Target, the first OB fold of a soybean (Glycine subgen. Soja) replication protein A 70 kDa DNA-binding subunit B/D protein, with adjoining sequence: MARVADKIKLIDGSRETLKLSVRIIDLWFIGIPGKTEQAEMVVVDSDGDEIHVVCKQDQLKSRKADLKENLTYVMHNFKVIKNDGKLKNCDHEYKLCFIGVTVVRKCDMEQLPFRKFRFFAFSSVIAGHFKIGLLVDVIGVVDEVLFRYVSSKNTRVVLNLKDLSGQVLSCTLWENYCLQFLSYLNDIEDERPIVILLTHARIKEAQGSYPASVSNSFKASKLMINDLVLEIQEFRERYFGNVLLM

Starting design, a 72-residue helical minibinder: MKEAEVLFERVKQSGDPFFADDLLDHLSSHDDYIDDPGLLDAARRVKAEAPENIKPRLEEFIEDVERRLRRR

Predicted starting complex, target first:
């Protein structure tokens, strides 16, 4: 009988012989392709607990084609390291890193949860009720484009977003996220309101005359603009049918 | 780390403290950057050339990385 999988919430750094049954719910890459590229991911177990997992360059080449979002795996043997970065993709004390003895095997486990967005309330951002450095998901309708600047030195757009409660929050999209939004804006021919979903957004606390805001993380964020995903469709139904938000 | 050096130069050239804040926090969130022995020297070099409005944030980054390396 195969060993029972370890629970993500119980990982405490005491063992490297962890066995996990997980779904990759988010996958992104940092560094320079072909040189220092590494894969970063968030995985979830059957209890819905999440952990950040890193596959460094020396382990990535043989595995890159096998690692895909939403697929399920048995993974075992990791280096366990502190989750002590300035920005955190998961609220877990630890991260896992692939090592030479790490085994990753695709395995059908349909019971494992899919990604569930946990949209952060704009009022909580404005009130300062958030964990500094913890990245969050946000969703809102574009209320106004405040500023756009595209140059060789920097490229950004600043938006006012409005959530279901009617709260407004400033959102900055940098670099390719900016270009993605501006491209959408230039291509749109109808007058349909624009709803965006931004994953792994950084919260910035109010500072002097600058109000609290959110911005994309440089590699981890995914930006969805009027996408057909359920969460955006649900937002649109609730927002445009709910006069109390006005 | 060559990506980090490019990003430091982008911070310097932009002169934008909000861009610097987001990008430096990104760099300090990944062990591959932090563990590169050349990272601190590159940051100090860029700080010396940076606009005055960026220097405090670069100093904070350097101090944070130094503190974290001492724990390892």

The site combined the target's aromatic W174 and F218 with its basic R156, R202 and K204, a loop carrying D84, K86 and L87, and a nonpolar stretch around I30. The binder met it mainly through helix 2. All structures and binding effects described here were predicted by a model, and none was measured.

The first variant combined E3→S and F19→M. Binder E3 had rested against target G31 and I32, hydrogen bonding to the G31 backbone, while F19 lay on target W174. The pair ranked worse than the start, which remained the current lead. No reliable pose emerged, leaving the cause unclear.

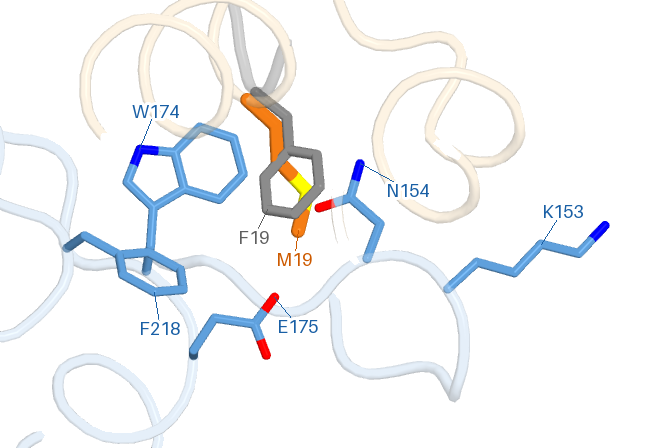
F19→M near target N154, W174 and E175, with the old side chain gray, the new one orange and target residues blue. In every panel, a dashed line is a polar contact in that particular model; the description keeps to bonds found in a majority of the models.

D21→R and S29→D changed two polar positions of helix 2. D21 had formed a salt bridge and a backbone hydrogen bond with target R202, and S29 had bonded to the target backbone at K86 and L87. The predicted loss was large, and the binder could not be placed with confidence. Repulsion between arginines or disrupted loop bonds could be responsible.

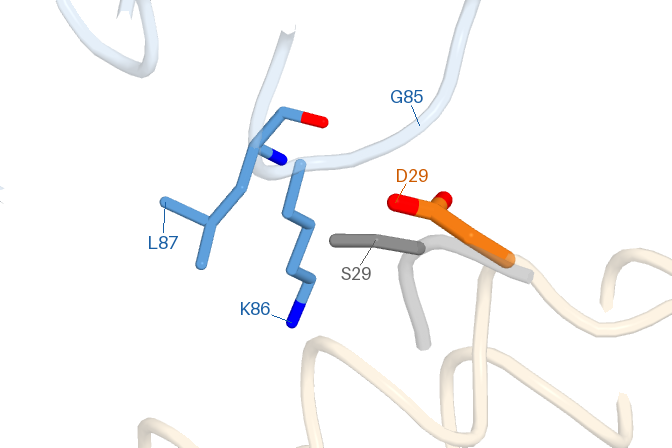
S29→D beside target G85, K86 and L87.

D31→F replaced a helix 3 carboxylate that sat near the like charge of target D84. The variant ranked about level and was not kept. F31 reached target I30 and binder H26 gained contacts, but backbone hydrogen bonds to target R202 and K204 disappeared, perhaps cancelling any benefit.

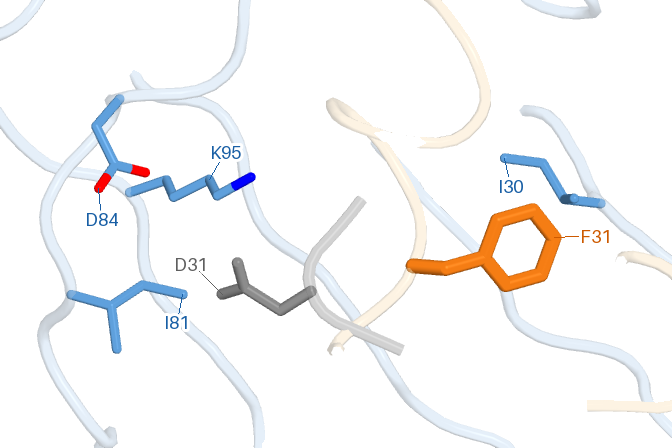
D31→F with target I30, I81, D84 and K95.

Q13→D came with F18→D. Q13, in helix 1, had only grazed target K153; F18, in helix 2, had leaned on target Y210 and bonded through its backbone to K204. This variant came out ahead in the prediction and became the current lead. D13 stayed peripheral, while D18 settled against target W174. Extra negative charge plausibly suited this basic region, though neither mutation was tested alone.

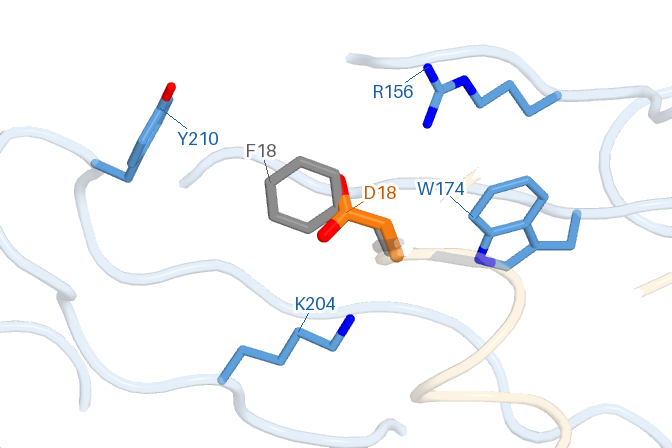
F18→D among target R156, W174, K204 and Y210.

M1→H and H30→R altered two loop residues. M1 had no lasting target contact, whereas H30 touched target I30 and hydrogen bonded to E40. The modelled interaction got weaker. H1 stayed free, and R30 kept target I30 but bonded to Q38 instead. Binder D21 and D22 lost their salt bridges to target K204, which may have contributed.

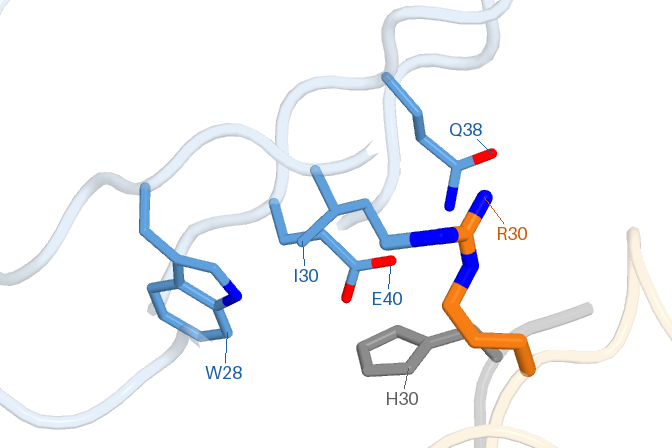
H30→R with target W28, I30, Q38 and E40.

D21→E and D25→E lengthened two acids in helix 2. Both had paired with target R202, with D21 also reaching K204 and D25 lying against K86 and L87. The variant ranked worse. Both glutamates still paired with R202, but the bonds from binder residue 21's backbone to R202 and from binder S29 to K86 were gone. Preserving charge apparently did not preserve fit.

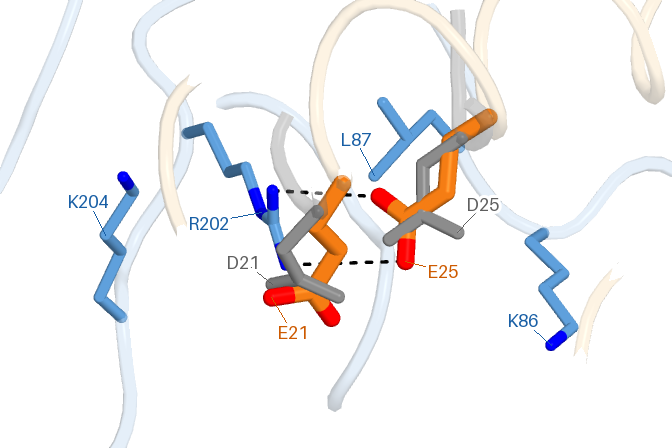
D21→E and D25→E beside target K86, L87, R202 and K204.

D25→P, on its own, removed the acid that bridged to target R202 and touched K86 and L87. The result was a large predicted gain and a new current lead. P25 rested on target L87, and binder R10 and S14 gained contacts around target K153, although binder D21 and D22 lost salt bridges. Proline often strains a helix, but here its compact nonpolar ring may have suited L87 and let the binder settle differently.

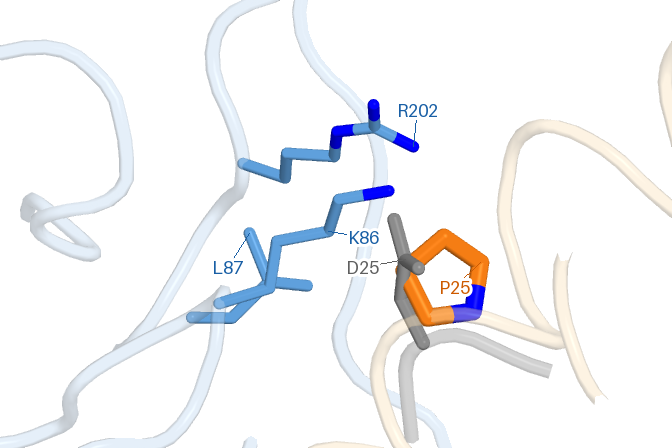
D25→P facing target K86, L87 and R202.

D32→S was paired with R68→Y. D32, in helix 3, had touched target Q38 near the like charge of E40; R68, in helix 5, had lain on target D84 and G85, forming a salt bridge with D84. The variant fell far behind in the prediction and gave no trustworthy pose. Loss of that bridge is a plausible cause, but the serine's share is unknown.

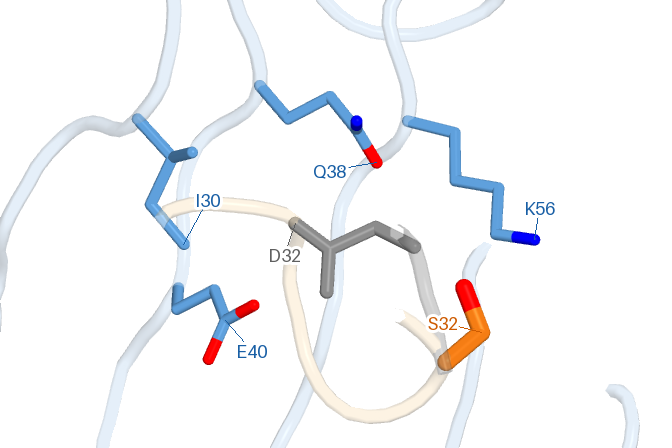
D32→S, laid onto the earlier design's pose, with target I30, Q38, E40 and K56.

L7→Y and R10→Y put two aromatic rings on helix 1. L7 had touched target F218, while R10 paired with target E175 and bonded to the backbone of S152 and K153. This ranked far worse. The binder adopted a different pose, with both tyrosines on target F218 and Y10 also contacting W174 and the N216 backbone. The new aromatic contacts seemingly could not replace the original arrangement.

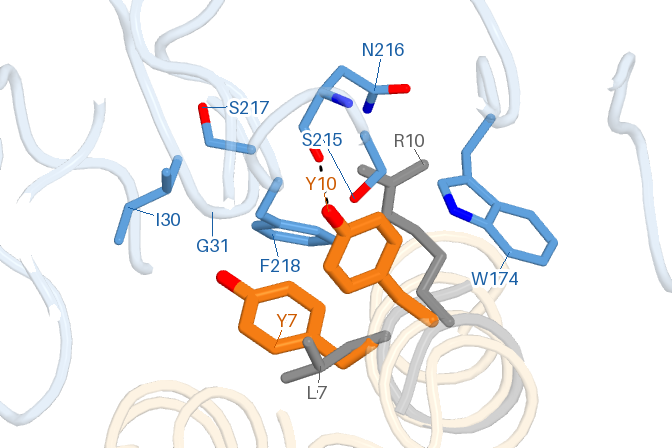
L7→Y and R10→Y, with the old binder laid onto the new pose, near target W174, N216 and F218.

F19→L trimmed a helix 2 ring that lay against target N154, W174 and E175. The prediction was essentially unchanged, and F19 stayed. L19 retained the W174 contact, suggesting that an aliphatic side chain could do much of the same job.

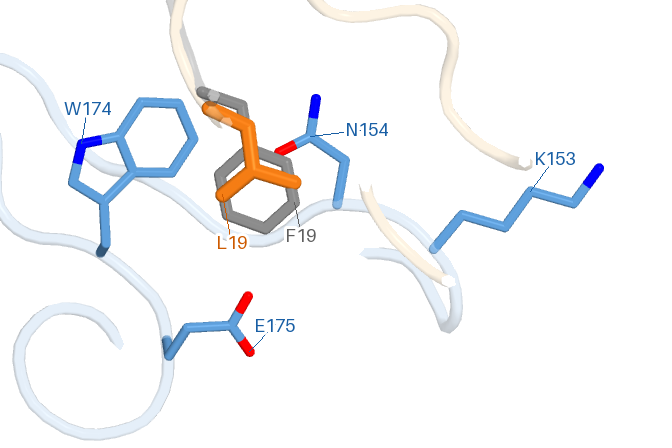
F19→L with target K153, N154, W174 and E175.

S14→D and D32→L replaced a helix 1 serine touching target K153 and N154 and the acid next to target Q38. Together they were expected to hurt. L32 spread over target I30, T36 and Q38, but D14 only brushed its neighbors, and binder R10 lost contacts at target S152 and K153. Loosening of helix 1 may have outweighed the added packing.

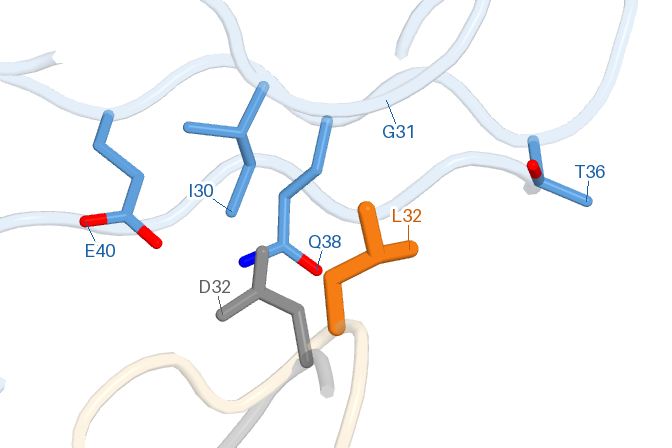
D32→L near target I30, T36, Q38 and E40.

D16→N neutralized a loop residue that formed a salt bridge with target R156 and a hydrogen bond with N154. A predicted loss followed. N16 made only glancing contact, and binder D18 also lost its bridge to R156. Since asparagine is nearly the same size as aspartate, the charge itself probably mattered.

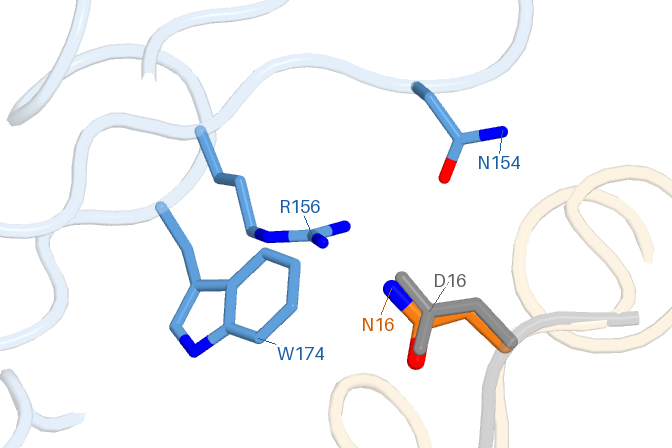
D16→N beside target N154, R156 and W174.

D22→F was combined with H30→R. D22, in helix 2, had hydrogen bonded to target W174 and paired with K204, and H30 had bonded to target E40. The modelled interaction got stronger, and both mutations entered the current lead. F22 nestled against target W174, S217 and F218, while R30 lay on target I30. A ring among the target's aromatics is the likelier source of the gain, as H30→R had appeared in a losing pair, but neither mutation was isolated.

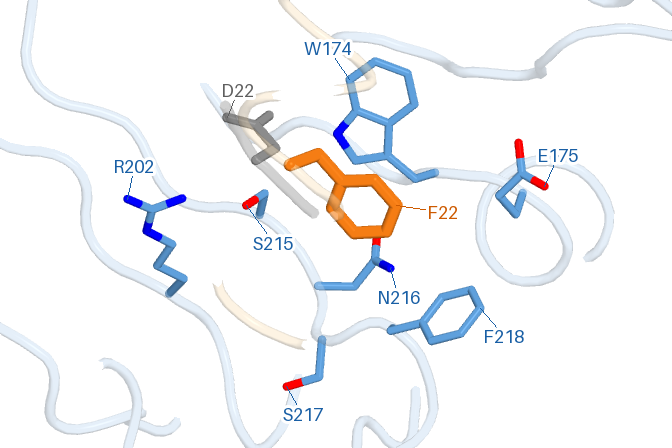
D22→F among target W174, R202, S217 and F218.

F22→M and D32→I exchanged that ring on target W174, S217 and F218 for a flexible chain, and the acid on target Q38 for a branched hydrophobe. The variant came out behind in the prediction. M22 kept both aromatic partners but lost S217, and binder H26 left target L87 and S217. I32 added contacts with target I30, T36 and E37. Methionine may have filled the patch less well, although isoleucine could share the blame.

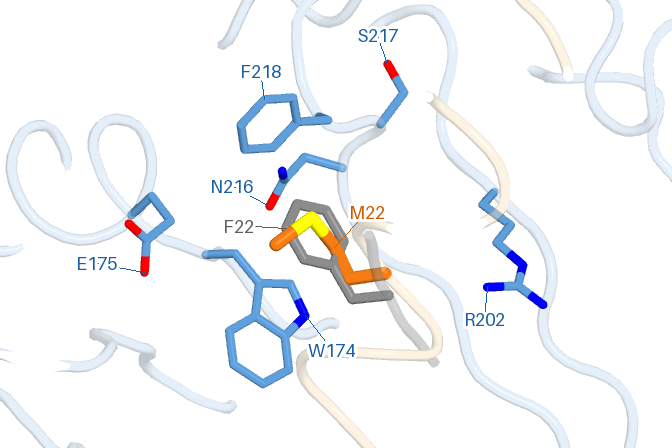
F22→M with target W174, S217 and F218.

P25→D and D32→K restored the acid where proline touched target L87 and R202, and reversed the charge beside target Q38. The ranking hardly moved, so the current lead stood. D25 formed salt bridges with target K86 and R202, and K32 touched target I30 and Q38 and bonded to the T36 backbone. Either the lysine offset the loss of proline, or proline mattered less once F22 and R30 were present.

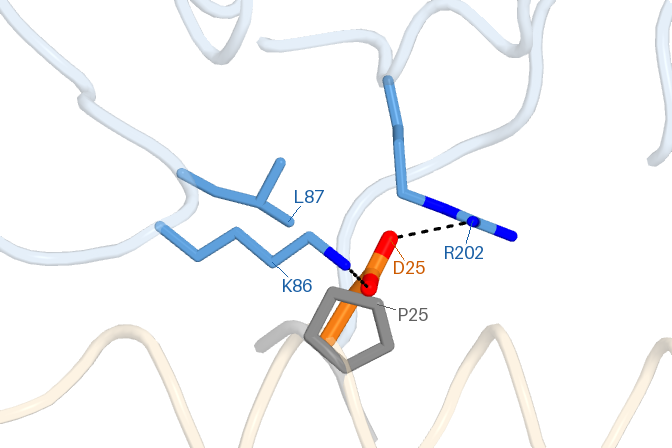
P25→D beside target K86, L87 and R202.

The best design carried Q13→D, F18→D, D22→F, D25→P and H30→R, and ranked far better than the start, with a confidently predicted interface: MKEAEVLFERVKDSGDPDFADFLLPHLSSRDDYIDDPGLLDAARRVKAEAPENIKPRLEEFIEDVERRLRRR

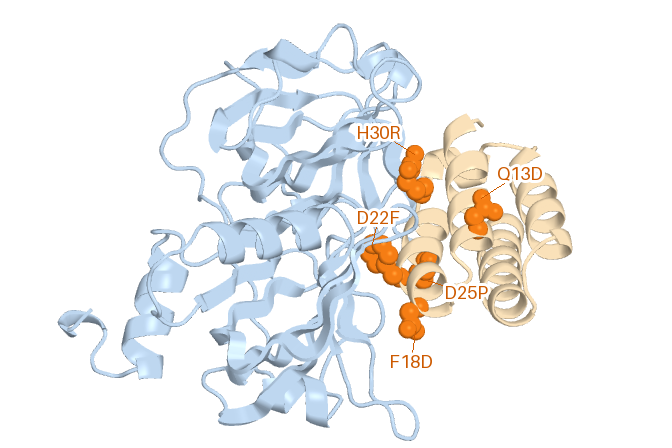
The whole final complex, with the target pale blue, the binder pale orange and side chains that differ from the start as orange spheres.

Overall, the predictions favored a nonpolar center on binder helix 2. Phenylalanine at 22 met target W174 and F218, phenylalanine or leucine at 19 covered W174, and binder L7, L23, H26 and L27 gathered around F218. Proline at 25, against target L87, gave the clearest single predicted gain, though aspartate did about as well there in a later variant with K32.

Around that center, the favored designs matched the target's charges: aspartates at binder 16 and 18 for target R156, and arginines at 10 and 68 for target E175 and D84. Binder S29 supplied hydrogen bonds to the target backbone at K86 and L87. Of these, only D16 was tested alone, and neutralizing it was expected to hurt. Paired mutations argued, less specifically, against tyrosines at 7 and 10, longer acids at 21 and 25, and arginine at 21 with aspartate at 29. Extra hydrophobic contact at 32 brought no net predicted gain in either pair that tried it.